Interviewer: The binder covers a patch of strands and loops on a bacterial CSD domain-containing protein.

The target sequence is: MSQTEEDSKAERSKDLFYHGSISKLFPSNNMGLVRTESGREVPFSFQFVELLGEVKSPSELQEGQEVGYDLGWTSKGLRVTKIKTYP

The starting minibinder is: SSLAERIRRALRRVAREPPERIESRLREEMERLARRVVREGKSQEEVERLASVFGRAAARVLRAVGINIKAEALYDFFIAAVLRFQRLNQ

Folding the sequences together gives this model.
């Protein structure tokens, strides 16, 4: 537990993703929100988001979970396009 | 000249790119400018002013290619980029 927790903390501090957390999940709509470093909530689609790390399904994400993420510019606005989970 | 003028010039250059490249070029310039802001040691107050300049200019560039994102959201994205590069510098 201590070593795995330290490994996850070290990975988060070194990776190049933006850092945030899962703010809300709407599984029946296949959508969720990531809270960014500035406090903005940005949506993602369960169907289109690319998951990196050990979690391979959006149904396994949990509200409050810290994640790395990336953004994209779409005709509908900013969207989270990648979510990286840490052990 | 000032970093604000540098931001405006950079985004004018992005606006001249082919439409299909504008999104990726804007992203690249945002991150480059954010790194420069961190490297120059700008105060929080100056970072916020520069993010406002970026947000307004970026909104205009994106609007020209049919992407309607409010300047405030682009301000927040610039702030996130600055915070990211501050973290990576530690």
């Amino acid at each position: 537990m201590s070593q795995t927790e330290e490994d996850s903390k070290a990975e988060r501090s070194k990776d190049l993703f933006y850092h945030g957390s899962i703010s809300k999940l709407f599984p029946s709509n296949n959508m969720g929100l990531v809270r960014t470093e500035s406090g903005r909530e940005v949506p993602f689609s369960f169907q289109f988001v690319e998951l990196l790390g050990e979690v391979k399904s959006p149904s396994e994400l949990q509200e409050g979970q810290e994640v790395g993420y990336d953004l994209g510019w779409t005709s509908k606005g900013l969207r989270v396009t990648k979510i990286k989970t840490y052990p | 000249s000032s970093l604000a003028e540098r931001i405006r010039r950079a985004l004018r250059r992005v606006a001249r790119e082919p439409p299909e490249r504008i999104e990726s070029r804007l992203r690249e310039e945002m991150e480059r400018l954010a790194r420069r802001v961190v490297r120059e040691g700008k105060s929080q107050e100056e970072v916020e002013r520069l993010a406002s300049v970026f947000g307004r200019a970026a909104a205009r560039v994106l609007r020209a290619v049919g992407i309607n994102i409010k300047a405030e959201a682009l301000y927040d994205f610039f702030i996130a980029a600055v915070l990211r590069f501050q973290r990576l510098n530690q």

What does that surface offer?

Designer: Aromatic and aliphatic side chains, mixed with charged ones. Every structure and outcome here is computed, not measured.

Interviewer: The starting binder is our baseline. Give it tyrosine in place of Met30, which grazes target Tyr18 and Trp73, and glutamine in place of Ile67, which touches target Thr74. How does predicted affinity change?

Designer: It falls sharply. No reliable pose emerges, and the two effects can't be separated.

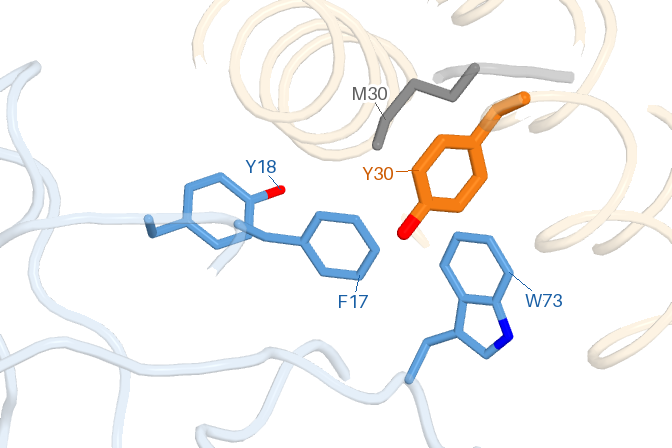
Tyrosine (orange) in place of Met30 (gray), with target Phe17, Tyr18 and Trp73 (blue). Throughout, dashed lines are the polar contacts of just the one model drawn; the text counts only contacts that most of the models share.

Interviewer: Suppose tyrosine sits in place of Ile67, the loop residue against target Thr74. Is the binder poorer?

Designer: Yes, predictions make it poorer. The ring touches target Trp73 as well as Thr74, so contacts don't explain the loss.

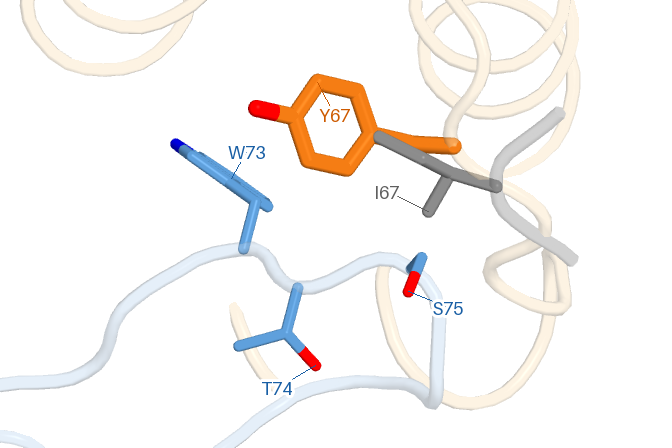
Tyrosine in place of Ile67, with target Trp73, Thr74 and Ser75.

Interviewer: Binder Ile69 rests on target Trp73, Gly77 and Leu78; binder Arg87 hydrogen-bonds to target His19 and nearby backbone. Would tyrosine in place of Ile69 and threonine in place of Arg87 raise or lower binding?

Designer: Lower it greatly, the predictions say. There is no dependable pose; crowding or lost hydrogen bonds could be responsible.

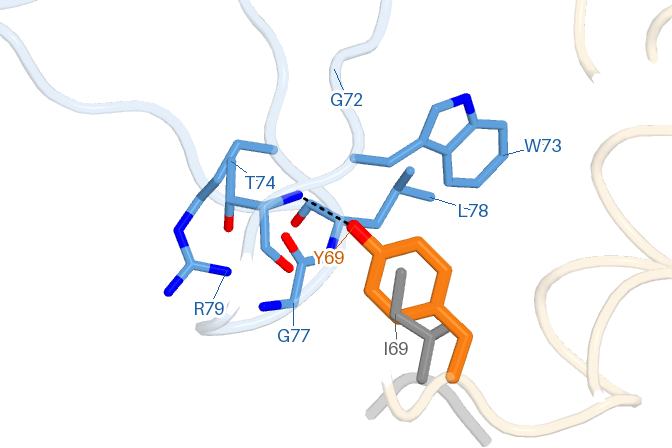
Tyrosine in place of Ile69, with target Trp73, Gly77 and Leu78.

Interviewer: What follows from arginine in place of Glu23, which lies against target Trp73, and glutamate in place of Gln44, which has no lasting target contact?

Designer: Predicted affinity holds steady, so the baseline stays. Arg23 adds a hydrogen bond to the target's Trp73 backbone without evident benefit, and Glu44 remains unengaged.

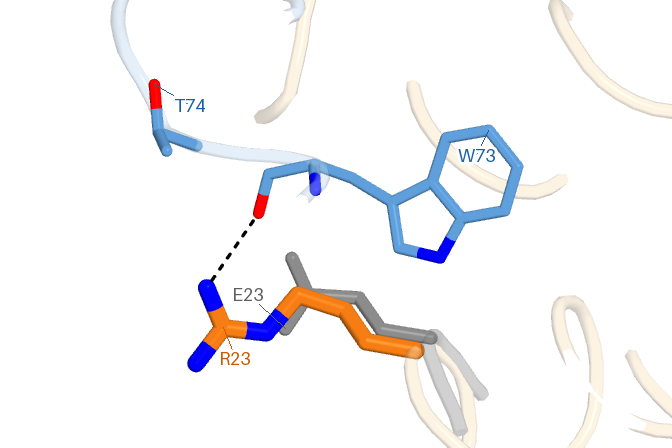
Arginine in place of Glu23, with target Trp73 and Thr74.

Interviewer: Suppose we have lysine in place of Glu23, beside target Trp73, and lysine in place of Glu72, which grazes target Arg40. A poorer binder?

Designer: No, a better one by prediction, and both substitutions enter the baseline. Lys23 keeps the old contacts, and binder Asp76 gains a hydrogen bond to target Ser38. Yet Lys72 puts positive charge near target Arg40, so the reason is unclear, and neither lysine earns sole credit.

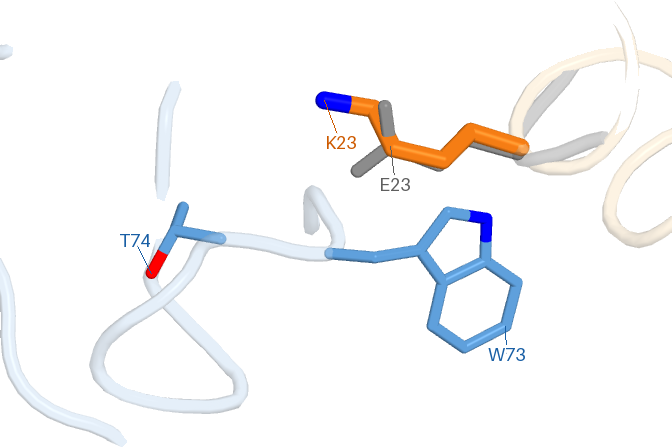
Lysine in place of Glu23, with target Trp73 and Thr74.

Interviewer: Take methionine in place of Glu31, which hydrogen-bonds to target Tyr18, and lysine in place of Arg56, which lacks a stable target contact. Higher or lower binding?

Designer: Much lower predicted binding, without a trustworthy pose. Methionine can't replace that hydrogen bond, a plausible cause, though not isolated.

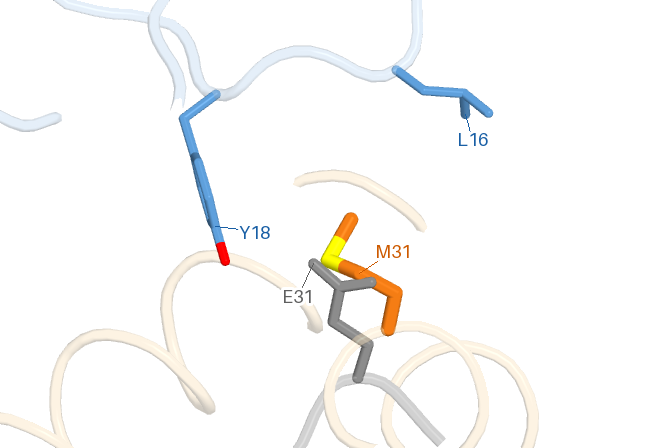
Methionine in place of Glu31, with target Leu16 and Tyr18.

Interviewer: Binder Lys23 and Arg27, on helix 2, touch target Trp73. Arg27 also forms a salt bridge with target Asp70 and hydrogen-bonds to the target's Leu71 backbone. Describe the effect of arginine in place of Lys23 with histidine in place of Arg27.

Designer: Predicted affinity falls steeply, and the pose is uncertain. Arg23 is tolerated in an earlier variant, so suspicion rests on the shorter, mostly neutral histidine.

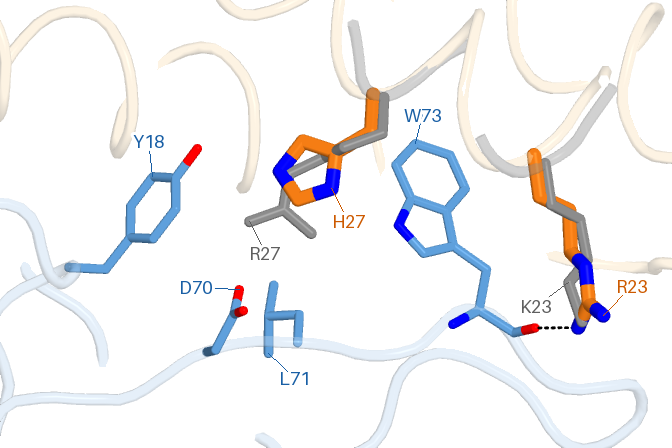
Histidine in place of Arg27 and arginine in place of Lys23, with target Asp70, Leu71 and Trp73.

Interviewer: Suppose methionine in place of Glu31, target Tyr18's partner, accompanies leucine in place of Phe77, which nestles among target Tyr18, Leu71, Trp73 and Leu78. Is that poorer?

Designer: Yes, far poorer as modelled, with no convincing pose. Both Met31 variants fare badly, so leucine's own effect is unknown.

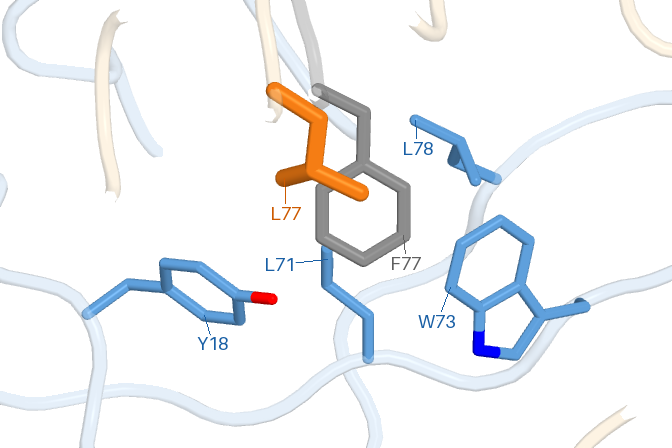
Leucine in place of Phe77, with target Tyr18, Leu71, Trp73 and Leu78.

Interviewer: On helix 4, binder Arg84 touches target Tyr18 and hydrogen-bonds to the target's Leu16 backbone. Would tyrosine in place of Arg84 raise or lower expected binding?

Designer: Lower it considerably. Tyrosine lies against target Leu16, Phe17 and Tyr18 and makes new hydrogen bonds, but binder Ala80 leaves target Tyr18 and binder Arg87 loses its bond to target Phe17. The ring may unsettle its neighbours.

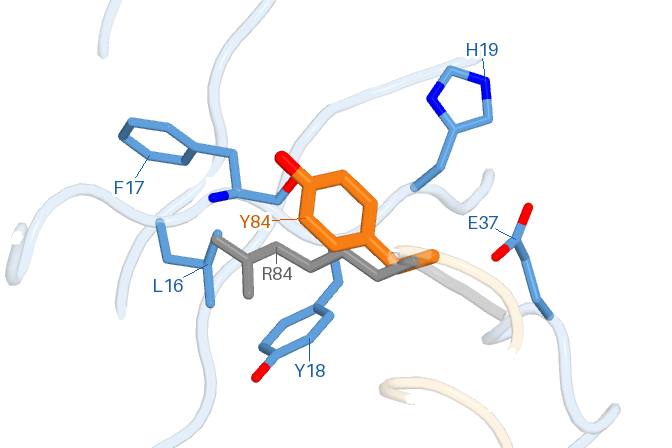
Tyrosine in place of Arg84, old binder overlaid on the new pose, with target Leu16, Phe17 and Tyr18.

Interviewer: What happens with leucine in place of Ala73, which meets target Arg40, and tyrosine in place of Arg87, which bonds to target His19 and the Ser13, Asp15 and Phe17 backbone?

Designer: Predicted affinity falls heavily, with no secure pose. Tyrosine can't reproduce arginine's spread of hydrogen bonds, though leucine's bulk may also matter.

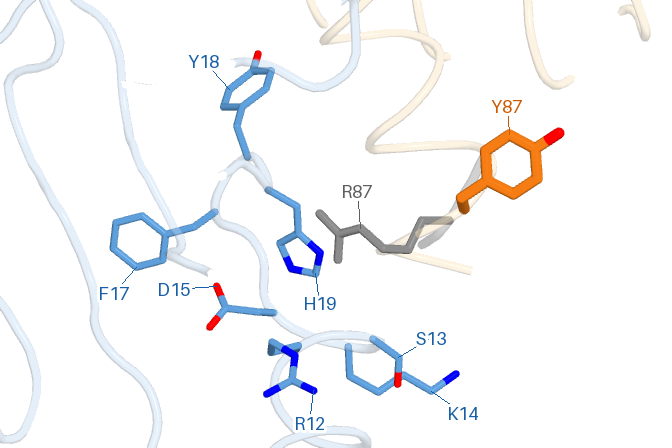
Tyrosine in place of Arg87, overlaid on the earlier pose, with target Ser13, Asp15, Phe17 and His19.

Interviewer: Suppose the only substitution is glutamate in place of Ala73, against target Arg40. Poorer?

Designer: Yes, much poorer by prediction. No salt bridge forms; glutamate merely brushes target Gly77 and Leu78. This spot may need a small residue.

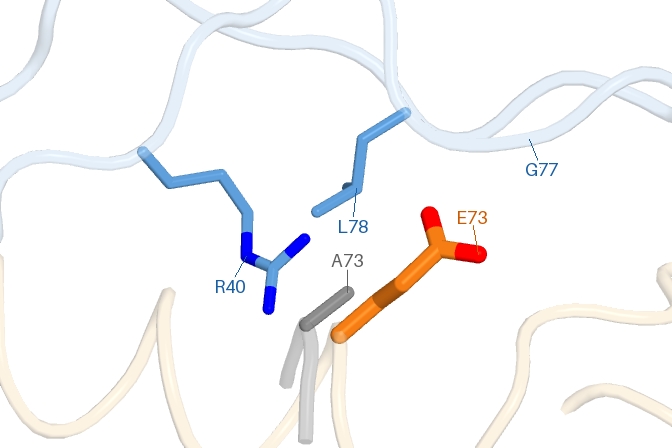
Glutamate in place of Ala73, with target Arg40, Gly77 and Leu78.

Interviewer: Binder Asp76 has a salt bridge to target Arg40, and its backbone bonds to target Ser38. Would glutamate in place of Asp76 raise or lower binding?

Designer: Lower it markedly, as computed. Glutamate still touches target Arg40 but loses both polar links. The charge is identical, so the extra length probably spoils the geometry.

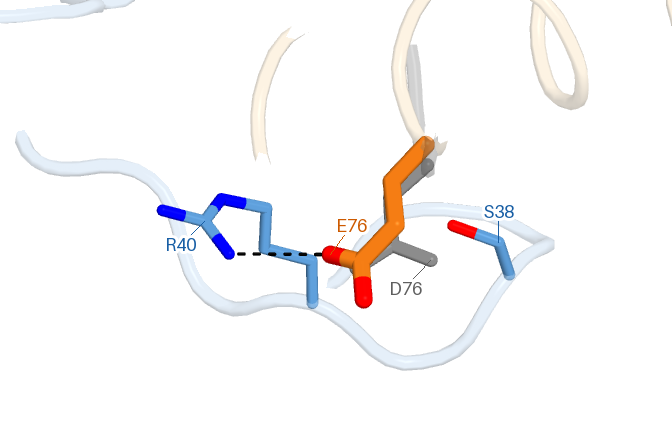
Glutamate in place of Asp76, with target Ser38 and Arg40.

Interviewer: Describe the effect of serine in place of Tyr75, a helix 4 residue without lasting target contact.

Designer: Predicted affinity rises, and this variant becomes the baseline. Serine doesn't engage the target either, but binder Lys72 no longer sits close to target Arg40. Reduced repulsion is a possible, indirect explanation.

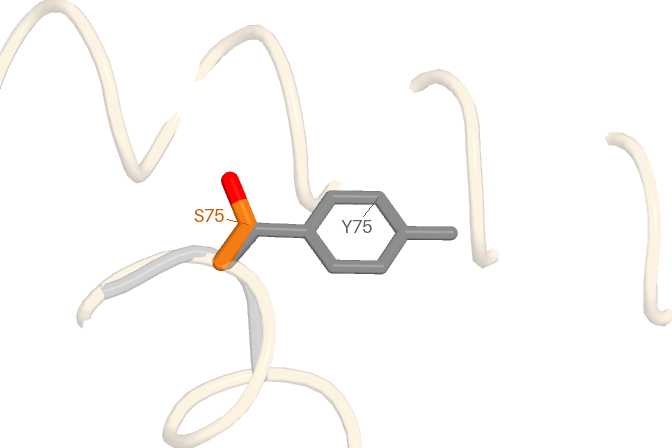
Serine in place of Tyr75, with no target residue close enough to draw.

Interviewer: Suppose arginine in place of Glu31, which bonds to target Tyr18, comes with glutamate in place of Ala80, which touches target Tyr18 and Glu37. Is the binder poorer?

Designer: Yes, predicted to be far poorer. Arg31 only skims target Tyr18. Glu80 gains hydrogen bonds but approaches negatively charged target Glu37, while binder Ala73 and Asp76 lose their packing against target Arg40. Either substitution could be responsible.

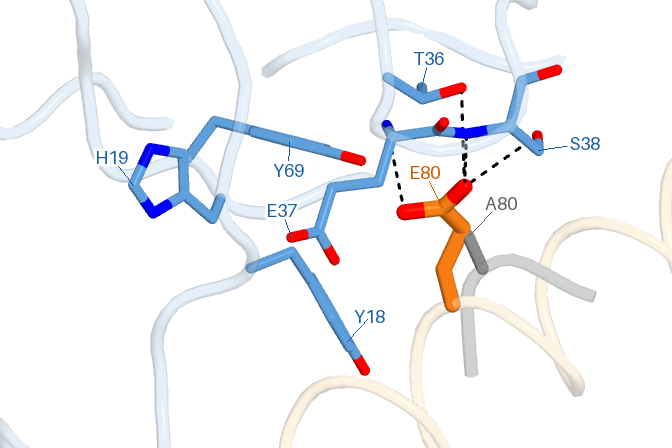
Glutamate in place of Ala80, with target Tyr18, Glu37 and Ser38.

Interviewer: Binder Lys23 and Ile67 both now touch target Trp73. Would glutamate in place of Lys23 and valine in place of Ile67 raise or lower expected binding?

Designer: Lower it, most likely. Glu23 keeps the same contacts, while the smaller valine scarcely reaches target Trp73 and Thr74. Looser packing or the reversed charge could explain it.

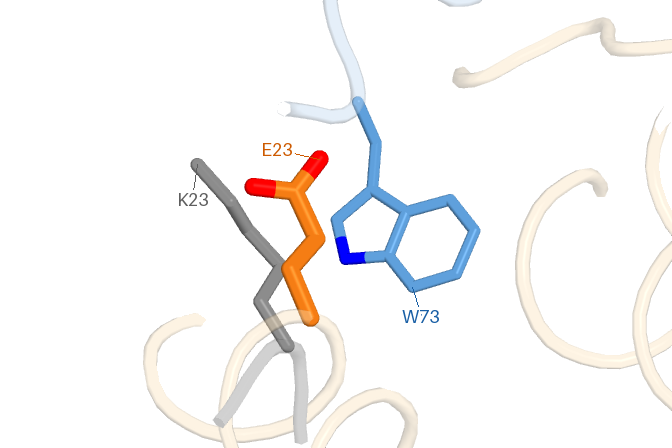
Glutamate in place of Lys23, with target Trp73.

Interviewer: What does phenylalanine do in place of Arg27, the partner of target Asp70, Leu71 and Trp73?

Designer: Predicted affinity falls a long way. The ring meets target Leu71 and Leu78, but the salt bridge and hydrogen bond vanish, and binder Leu26 and Ile69 lose packing. New contacts elsewhere apparently can't compensate.

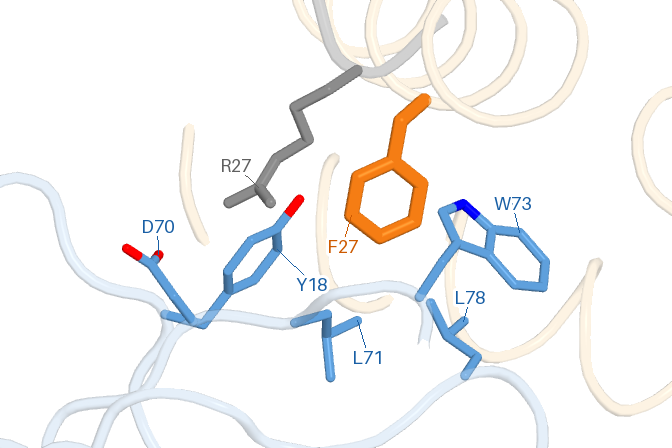
Phenylalanine in place of Arg27, with target Asp70, Leu71, Trp73 and Leu78.

Interviewer: Suppose glutamate stands in place of Arg27, which pairs with target Asp70. Poorer?

Designer: Yes, far poorer as modelled, with no reliable pose. Two acids would probably repel, and all the replacements here suggest a need for arginine's reach and positive charge.

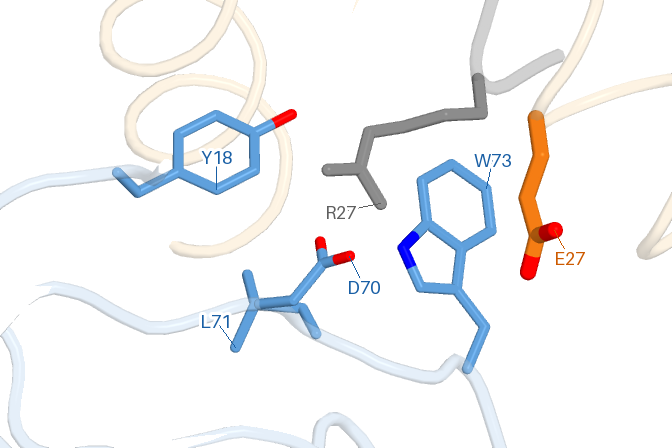
Glutamate in place of Arg27, with target Asp70, Leu71 and Trp73.

Interviewer: Consider tryptophan in place of Phe77, amid target Tyr18, Leu71, Trp73 and Leu78, and threonine in place of Ile79, against target Ser38. Higher or lower binding?

Designer: Far lower predicted binding, and the pose is unresolved. Tryptophan may be too large, but threonine's share is unknown.

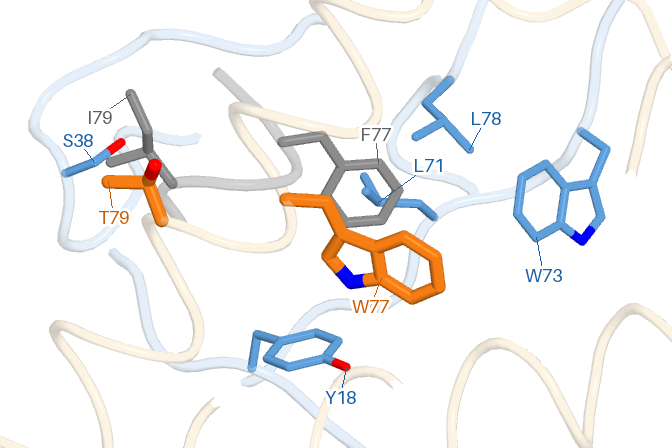
Tryptophan in place of Phe77 and threonine in place of Ile79, with target Tyr18, Ser38 and Trp73.

Interviewer: Describe the effect of arginine in place of Leu62, which leans on target Trp73 from helix 3.

Designer: Predicted affinity falls sharply. The binder adopts a different pose, with Arg62 hydrogen-bonding to the target's Ser13 backbone. A charge probably doesn't suit the hydrophobic cluster around target Trp73.

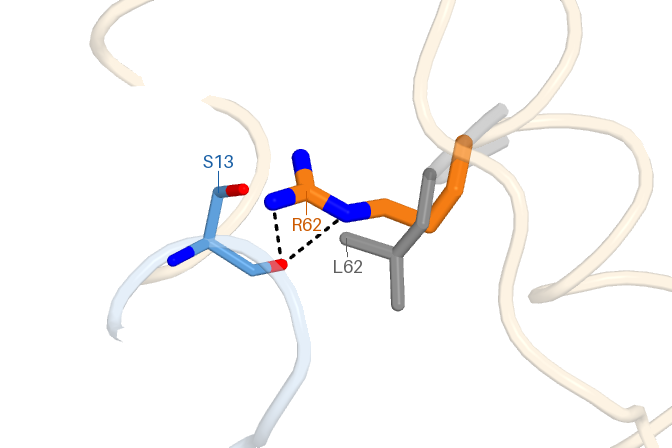
Arginine in place of Leu62, old binder overlaid on the new pose, with target Ser13.

Interviewer: Which design is best overall?

Designer: The one carrying Lys23, Lys72 and Ser75. Its predicted binding is far better than the starting design's, and its interface is confidently modelled.

Its sequence is: SSLAERIRRALRRVAREPPERIKSRLREEMERLARRVVREGKSQEEVERLASVFGRAAARVLRAVGINIKAKALSDFFIAAVLRFQRLNQ

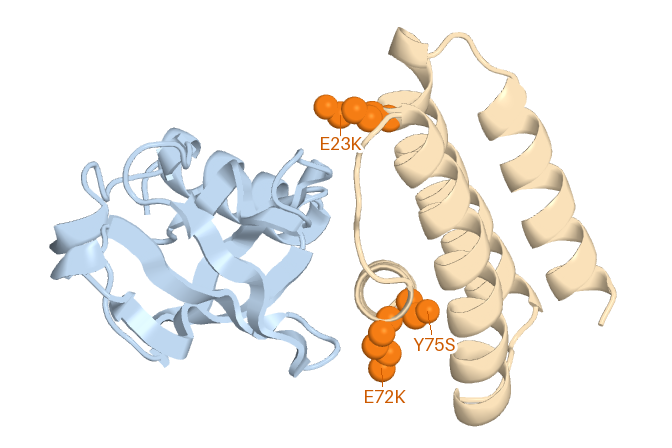
The final complex, with the target pale blue, the binder pale orange and the substituted side chains as orange spheres.

Interviewer: What does this target want from a binder?

Designer: The predictions favor hydrophobic side chains around target Trp73, supplied by binder Leu26, Leu62, Ile67, Ile69, Leu74 and Phe77. That phenylalanine also reaches target Tyr18, Leu71 and Leu78.

Around this core, they favor polar partners of matching length: binder Arg27 for target Asp70, binder Asp76 for target Arg40, and binder Arg84 for the target's Leu16 backbone. Binder Glu31, facing target Tyr18, and binder Arg87, facing the target's Phe17 backbone, also look valuable, though neither is changed alone. Alanine seems to suit binder positions 73 and 80. The gains come from the margins, through the paired lysines and Ser75.

The predictions argue against putting charge at binder position 62, enlarging Ala73, lengthening Asp76, or trading the interface arginines for aromatic rings, even when those rings make new contacts.